The target is an alpha/beta hydrolase from the Nocardiaceae, possibly a single domain of a larger protein. The site is a largely helical patch of its surface, with nonpolar side chains in the middle and charged ones around the rim. The binder is a 91-residue minibinder that lies against this patch with its first helix and the loop leading into it.

Target sequence: MVRTPDGTPGGLTVETPSLYVREIGSGPRTVVLLHGFSDHGGTWCKVEPALAEQHRILVVDLPGFGRSSHHWTAPVLDHYVDVLDDLLADIPEPVSFVGNSLGAVTSLLFASTHPSRVDRVVLADMPGMTGIPRLWTRGAQVPTAISRALALPVPAPVMQRAIGALYARAAMHRPERMDSAVRAAFSANFATRKQIDTMLAVGRRAIGELGRLPIPAMVHALDMPALLIWGAHDRLTPAHAARRVAVGSKRRVVVIPDAGHCPQLDAPSEFLAAVLPFLE

Starting binder sequence: MKLNDLSFKSPDLSKQFVKFFLLGLKLEREEKNGEKEPLTEKDRQIARNFIKAVKKDATPEEKKDLKKYYLYQKRYFDDDEIIDELDDVFG

Co-folded model of the target and the binder:
Amino acid sequence: MVRTPDGTPGGLTVETPSLYVREIGSGPRTVVLLHGFSDHGGTWCKVEPALAEQHRILVVDLPGFGRSSHHWTAPVLDHYVDVLDDLLADIPEPVSFVGNSLGAVTSLLFASTHPSRVDRVVLADMPGMTGIPRLWTRGAQVPTAISRALALPVPAPVMQRAIGALYARAAMHRPERMDSAVRAAFSANFATRKQIDTMLAVGRRAIGELGRLPIPAMVHALDMPALLIWGAHDRLTPAHAARRVAVGSKRRVVVIPDAGHCPQLDAPSEFLAAVLPFLE
Amino acid sequence: MKLNDLSFKSPDLSKQFVKFFLLGLKLEREEKNGEKEPLTEKDRQIARNFIKAVKKDATPEEKKDLKKYYLYQKRYFDDDEIIDELDDVFG
Repeated sequence: MVRTPDGTPGGLTVETPSLYVREIGSGPRTVVLLHGFSDHGGTWCKVEPALAEQHRILVVDLPGFGRSSHHWTAPVLDHYVDVLDDLLADIPEPVSFVGNSLGAVTSLLFASTHPSRVDRVVLADMPGMTGIPRLWTRGAQVPTAISRALALPVPAPVMQRAIGALYARAAMHRPERMDSAVRAAFSANFATRKQIDTMLAVGRRAIGELGRLPIPAMVHALDMPALLIWGAHDRLTPAHAARRVAVGSKRRVVVIPDAGHCPQLDAPSEFLAAVLPFLE
Repeated sequence: MKLNDLSFKSPDLSKQFVKFFLLGLKLEREEKNGEKEPLTEKDRQIARNFIKAVKKDATPEEKKDLKKYYLYQKRYFDDDEIIDELDDVFG
């Protein structure tokens, strides 16, 4: 974890930290923001100012992504929970989580296994309520050597551009509306083959692990208030999953009409309208 | 057993089963990875809370479903006392 006394990245040398975390804002409650597969903490950029007005927020790059270490351990989801447990060891009060996609699954698993550490959870565009797409599981079964061989003739800059374009198409209802600075910040995380290889390896393991979790049962067994959000135009985790949620005093569901897989980027005002009152 | 259809009438039973299920997955992965450790006291407490919830709240039909799951996962619990307690519940 990298923090300095004045909040700037510090030191005479720069090393990739085991866990890269940005701390922003202040308040009586801490909110942890967890990005999805392939993504990074920059996914929260449009909502950070509003959240930071009322909360101390911790914007995490999960291991294998963004500015965090490319060292990761299987089981990936257990490793993420352990890393978050260590991060929160110095924070005695329960925290809230806001997670997108893989980050939502990670939030759910942490809240299920450490319920006394969690005040409330926001689960955005979470896979698993209606099963895992067969295309994802079939893609995860492709051997690593075959995947590398197929990618070997493609120059890294071409792969980087393709990954950025796929990200925009997944994240946004209308990909052309993605801020070029947001897309550039995402793409910068895939400048090298090592970064791309890490993404693929983590994704393969995480999909397999996700398929063994009883996601609907876990959601319905949560001890704390939960807000579940889907973008109505999510191409990866379709919003019809919202119908599986047993709504009640502790569970609320919002479907954002004009948003894709990353409503925090695609419809930040509507995302905040749901999330800010829920976190108070 | 279908993971997406897994539910019980008692909220407490559902919560304790989720914790027990996640423990079972952890133990399975540890054994398959050659990292098997004896159950911790925290692990034993998860199992005992589940046993208590089954005794208190499980219907006969739910108990049959839970027994099927337990018999599959039993091999990963390396603790004779906990195994005896689970065996007694599911008879």

Every structure and outcome here is a computed prediction, and none comes from a laboratory measurement.

At the outset, the binder's Val18, Phe21 and Leu22 rest on nonpolar target residues, including Leu109, Pro214, Ala217 and Met218. Around them, the binder's Lys15, Glu28 and Arg29 form salt bridges with the target's Asp223, Arg212 and Asp78, respectively. Each trial changes the best design so far and is compared with it.

What does Leu6Val+Lys15Tyr do, given that Leu6, in the leading loop, has no lasting contact with the target and Lys15, in the first helix, pairs with the target's Asp223? Predicted affinity is about the same, and the starting design stays. Val6 also has no regular partner, while Tyr15 hydrogen-bonds to Asp223 and lies against both it and the target's Ala221. The binder's Phe21 also picks up the target's Leu213. A hydrogen bond with extra packing may be a fair exchange for the salt bridge, although the paired changes cannot be judged separately.

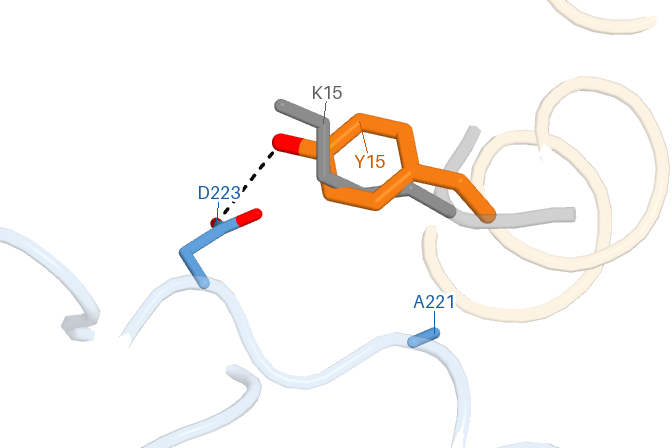
Lys15Tyr beside the target's Ala221 and Asp223, with the old side chain in gray, the new one in orange and target residues in blue. Throughout, dashed lines are the polar contacts of just the one model drawn; a bond that most other predictions lack is treated as absent in the text.

Asn4, in the leading loop, makes a backbone hydrogen bond with the target's Arg244, so how does Asn4Arg fare? Computed binding is essentially unchanged, and the change is not kept. Arg4 loses that bond and leans on the target's Gly131, while the binder's Phe21 gains contact with the target's Arg212. The loop seems able to trade one modest contact for another.

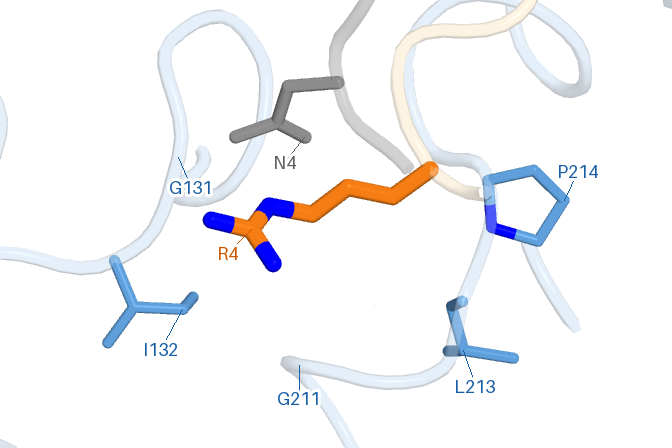
Asn4Arg, with the old binder laid onto the new pose, near the target's Gly131, Ile132, Gly211, Leu213 and Pro214.

What happens with Arg29Phe, which replaces a residue late in the first helix that touches the target's Pro75 and forms a salt bridge with its Asp78? Predicted affinity rises, and this becomes the best design so far. Phe29 sits against the target's Ala74 and Pro75. The salt bridge is gone, as is the contact between the binder's Val18 and the target's Ala221. An exposed salt bridge is often worth little because water competes for both charges, so covering these small nonpolar residues with a ring probably pays more.

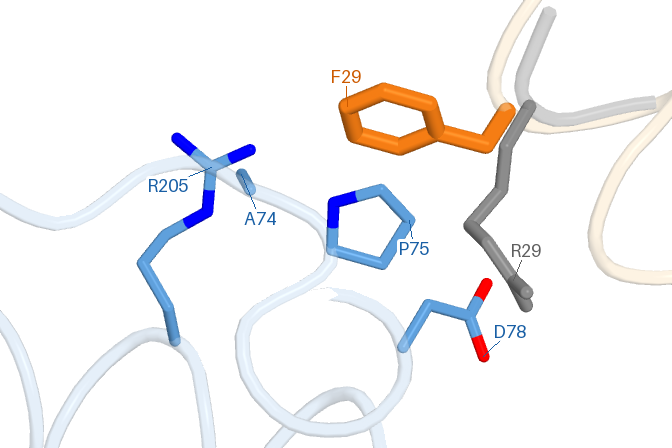
Arg29Phe with the target's Ala74, Pro75, Asp78 and Arg205.

Val18, midway along the first helix, rests on the target's Ala217 and Met218, and Phe29 on its Ala74 and Pro75, so what comes of Val18Leu+Phe29His? The design ranks far worse and is dropped. No reliable bound arrangement is predicted, leaving no new contacts to read. Leucine may be too long for the space that valine fills, and histidine is a more polar cover for a nonpolar spot. Either or both could be responsible.

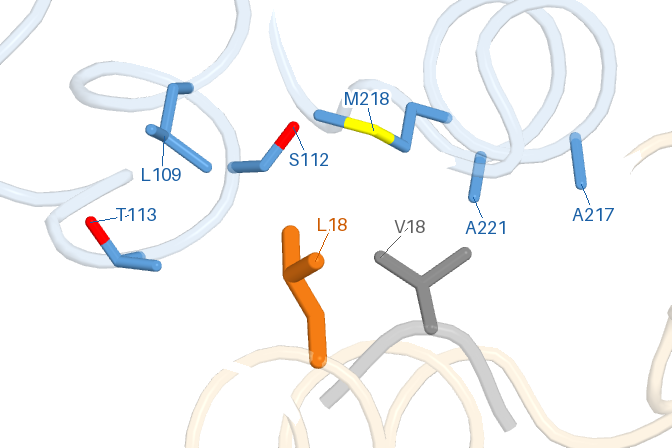
Val18Leu among the target's Leu109, Ser112, Thr113, Ala217, Met218 and Ala221.

How does the design respond to Leu22Val, one helical turn beyond Val18, where the leucine touches the target's Leu109? Computed binding goes down sharply, so Leu22 stays. The model can no longer place the binder with confidence. Valine is still nonpolar, but it is shorter and branches next to the backbone, so it probably cannot reach Leu109 and suits the helix less well.

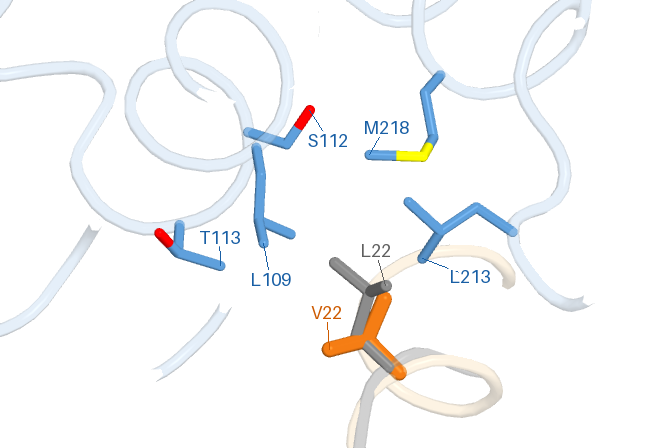
Leu22Val, laid onto the earlier design's pose, with the target's Leu109, Ser112, Thr113, Leu213 and Met218.

And what of Leu22Ala, which puts a small, helix-friendly residue in place of that same leucine against the target's Leu109? Predicted affinity is far lower, and the change is discarded. Again there is no dependable pose. Since alanine favors helices, poor helix formation cannot readily explain both results. The likelier common cause is lost reach, with both shorter side chains leaving a gap in the nonpolar center of the interface.

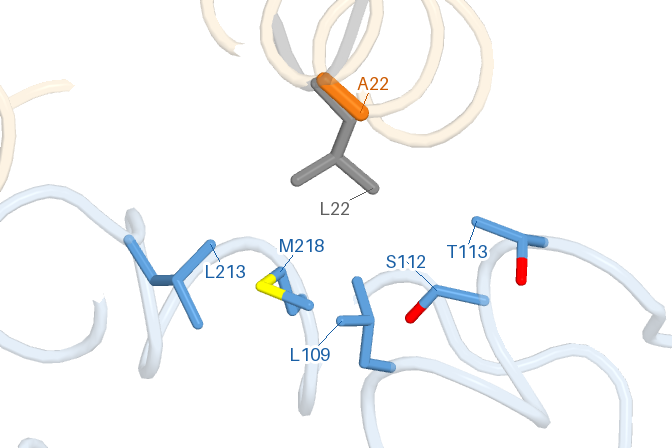
Leu22Ala, laid onto the earlier design's pose, with the target's Leu109, Ser112, Thr113, Leu213 and Met218.

Gln16 lies in the first helix without any steady partner on the target, so what does Gln16Lys do? It ranks worse, and glutamine is retained. Lys16 has no partner either, but contacts move elsewhere. The binder's Phe8, Phe21 and Leu22 gain the target's Ala217, Leu213 and Thr113, respectively, while its Asn4 and Leu25 lose the target's Pro216 and Arg212. These exchanges do not clearly explain the decline. One possibility is that another positive charge near the binder's own Lys15 and Lys19 unsettles the helix.

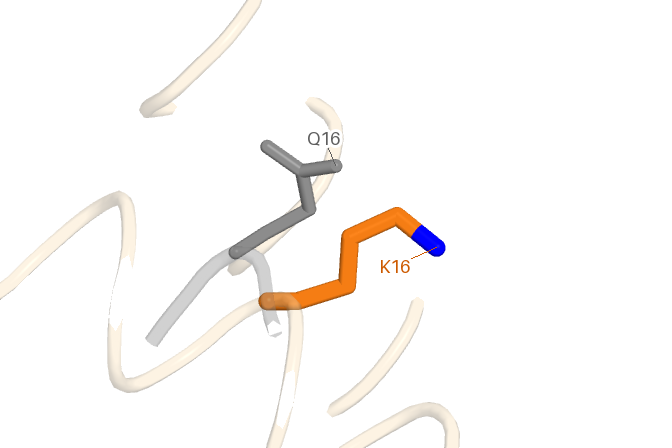
Gln16Lys, with no target residue close enough to be drawn.

What follows from Ser7Arg, at a position in the leading loop where serine makes no regular contact with the target? Computed binding goes up, and the change is carried forward. Arg7 only grazes the target's His220, Arg244 and Ala246, and the binder's Leu3 loses contact with the target's Arg212. The long side chain may help by reaching surface that serine cannot, but such light contacts are a thin explanation, particularly with the like charge of Arg244 nearby.

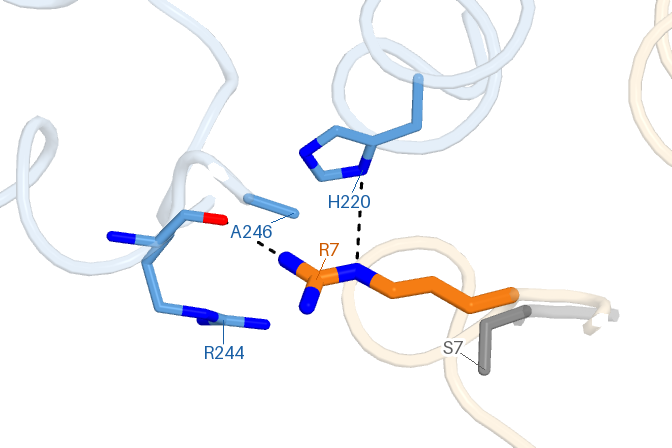
Ser7Arg with the target's His220, Arg244 and Ala246.

How does Leu6Met+Pro11Gln turn out, when Leu6 now just brushes the target's Ala217 and Pro11, at the start of the first helix, has no lasting contact? Predicted affinity is higher, and both changes join the best design so far. Met6 brushes Ala217 much as leucine does. Gln11 lies against the target's His220 and hydrogen-bonds to the backbone of His220 and Leu222. A target helix ends here, and a side-chain amide is well suited to the backbone groups exposed at such an end. That makes Gln11 a plausible contributor, but neither change is tested alone.

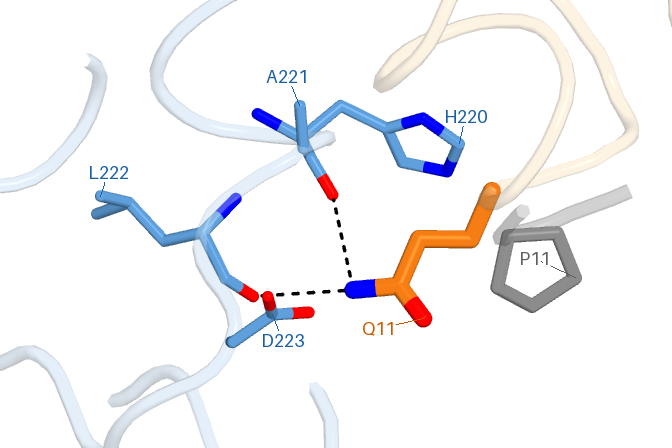
Pro11Gln with the target's His220, Ala221, Leu222 and Asp223.

In the leading loop, Asn4 now touches the target's Gly131 and has a backbone hydrogen bond with its Arg244, while Asp5 forms a salt bridge with Arg244, so what is the effect of Asn4Tyr+Asp5Phe? Predicted affinity falls, and the pair is set aside. The binder shifts on the target. Tyr4 hydrogen-bonds to the backbone of the target's Arg212 and lies against Arg212 and Pro214, while Phe5 meets its Thr130 and Pro216. The new packing apparently fails to make up for the lost polar links to Arg244, though the cost cannot be assigned to either change.

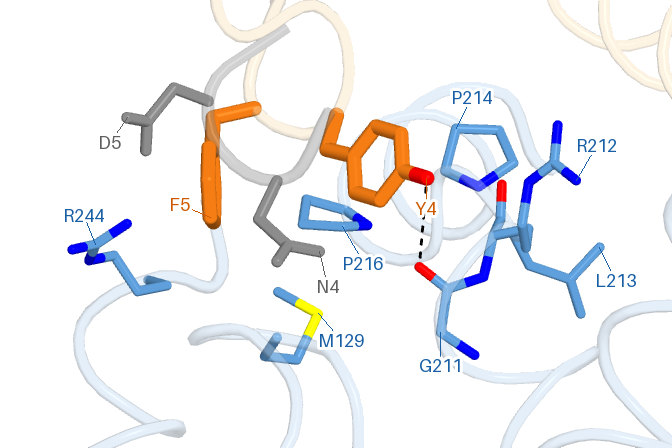
Asn4Tyr+Asp5Phe with the target's Met129, Gly211, Arg212, Leu213, Pro214, Pro216 and Arg244.

What about Leu66Ala, in the binder's third helix, where leucine has no steady contact with the target? The design ranks much worse, and Leu66 is kept. Ala66 makes no contact either, yet the binder settles into a different pose. The leucine probably helps the binder's helices pack together, so trimming it may loosen the support behind the binding helix.

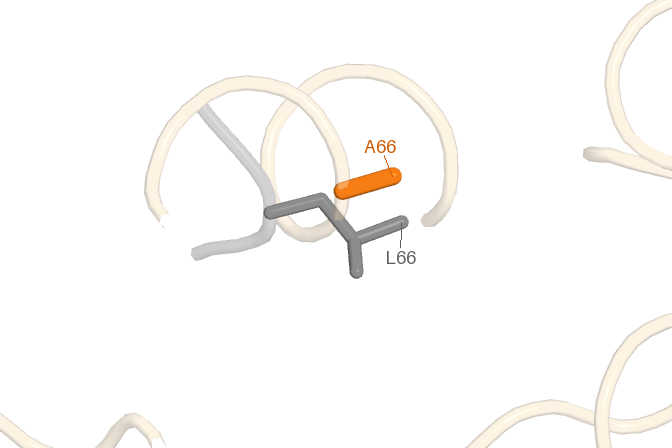
Leu66Ala, with no target residue close enough to be drawn.

Where does Val18Phe lead, with an aromatic ring replacing the valine that sits on the target's Ala217 and Met218? Predicted affinity falls steeply, so valine remains. The prediction gives no trustworthy placement of the binder. This position appears to have little spare room, and a ring would likely push the helix away from the target. Crowding would also fit the earlier trial containing Val18Leu, although that one carries a second change.

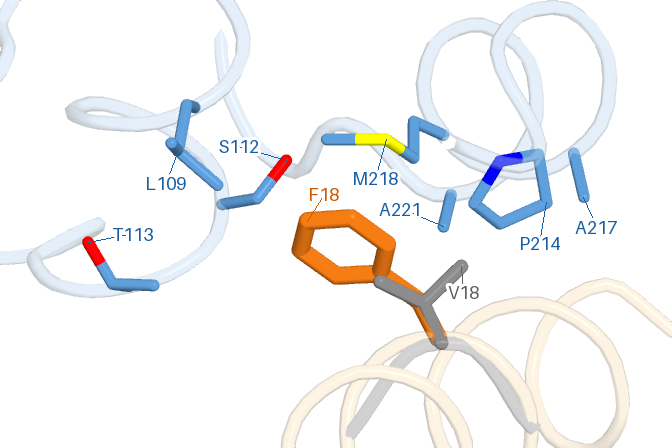
Val18Phe, laid onto the earlier design's pose, with the target's Leu109, Ser112, Thr113, Pro214, Ala217, Met218 and Ala221.

Ser14, in the first helix, hydrogen-bonds to the target's His220 and fits against His220 and Ala221, so what does Ser14Asp bring? Computed binding goes down a long way, and the change is rejected. No convincing bound pose emerges. Aspartate can pair with histidine in principle, but it is larger than serine and its charge is costly to remove from water. This close fit probably suits a small, neutral side chain.

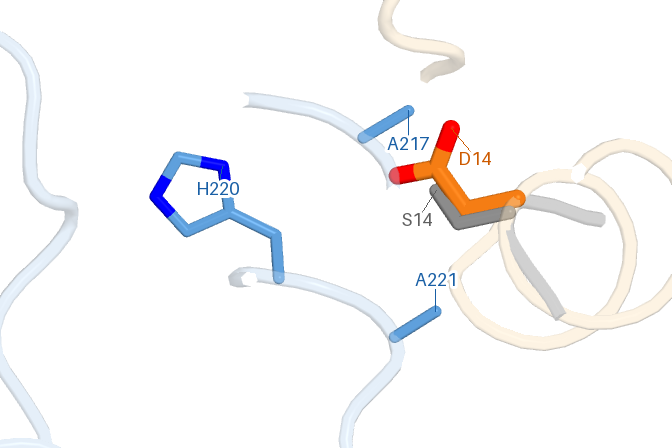
Ser14Asp with the target's Ala217, His220 and Ala221.

What is the result of Asp12Glu, early in the first helix, where aspartate has no regular partner on the target? The design ranks better and takes over as the best design so far. Glu12 has no target partner either. However, the binder's Asn4 now hydrogen-bonds to the backbone of the target's Gly211 and Leu213 and rests against its Arg212. Glutamate keeps the charge and generally favors helices more than aspartate does, so it may steady this segment and help position the loop. Any such effect is indirect.

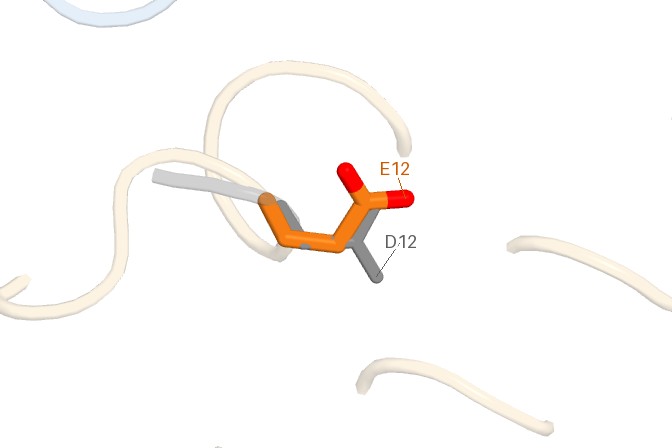
Asp12Glu, with no target residue close enough to be drawn.

Neither Lys2 in the leading loop nor Leu66 in the third helix keeps contact with the target, so how does Lys2Asn+Leu66Ala do? Predicted affinity is much lower, and neither change is adopted. Both new residues also lack target partners. The binder's Gln11 gains a hydrogen bond to the backbone of the target's Ala221, but Asn4 loses its hold on the target's Gly211, Arg212 and Leu213. Leu66Ala alone causes a large drop in the earlier trial, making it the likelier cause here. The effect of Lys2Asn remains unknown.

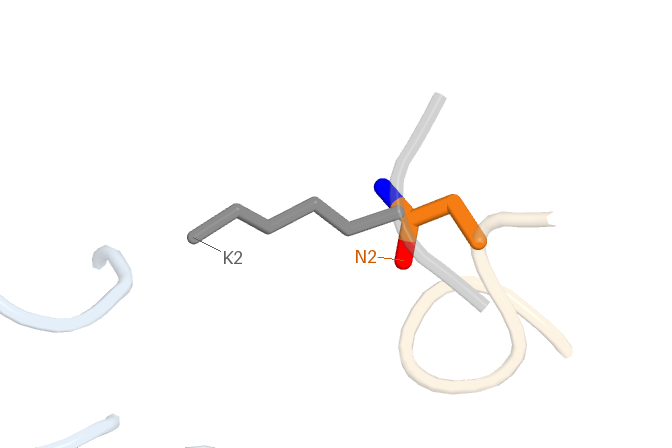
Lys2Asn, with no target residue close enough to be drawn.

What does Gln16Arg do at the first-helix position where glutamine still has no lasting contact with the target? Computed binding goes down markedly, and Gln16 stays. Arg16 finds no target partner, so direct contacts do not account for the loss. Both lysine and arginine lower predicted affinity here, which suggests that positive charge is unwelcome, perhaps because of repulsion within the binder.

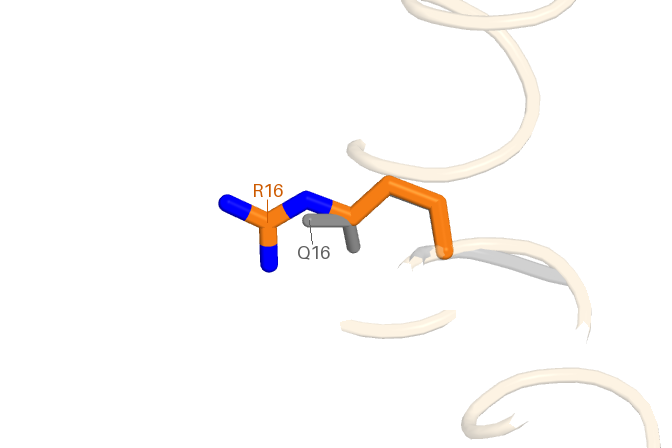
Gln16Arg, with the old binder laid onto the new pose and no target residue close enough to be drawn.

The best design overall carries Leu6Met+Ser7Arg+Pro11Gln+Asp12Glu+Arg29Phe. It ranks far better than the starting design, and its interface is predicted with confidence.

Final binder sequence: MKLNDMRFKSQELSKQFVKFFLLGLKLEFEEKNGEKEPLTEKDRQIARNFIKAVKKDATPEEKKDLKKYYLYQKRYFDDDEIIDELDDVFG

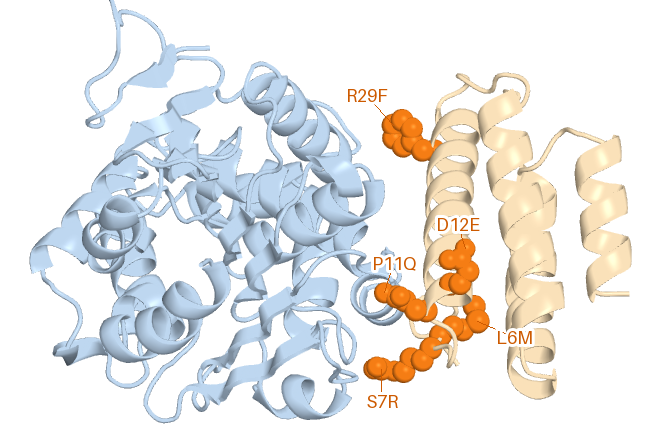
The whole final complex, with the target in pale blue, the binder in pale orange and the side chains that differ from the start as orange spheres.

For this target, the predictions favor a helix with a closely fitted nonpolar face. The binder's Phe17 rests on the target's Ala217, Val18 on Ala217 and Met218, Phe21 on Pro214, and Leu22 on Leu109. Position 18 appears to need a compact side chain, and position 22 the reach of leucine. At position 29, a nonpolar ring over the target's Ala74 and Pro75 is preferred to arginine and its salt bridge.

Around that face, the favored design uses polar side chains. The binder's small, neutral Ser14 hydrogen-bonds to the target's His220, while the amides Asn4 and Gln11 bond to target backbone at Gly211 and Leu213 and at His220 and Leu222, respectively. The binder's long Arg7 reaches the backbone of the target's Met129 and Arg244. Its Lys15 and Glu28, the latter never varied, form salt bridges with the target's Asp223 and Arg212. Some like charges remain close, with the binder's Arg7 near the target's Arg244 and its Lys32 near Arg212.

The predictions argue against extra bulk at binder position 18, shorter side chains at 22, aspartate at 14, positive charge at 16, and aromatic rings at 4 and 5 together. They also favor glutamate over aspartate at 12 and leucine over alanine at 66, so residues that make no steady contact with the target deserve care as well.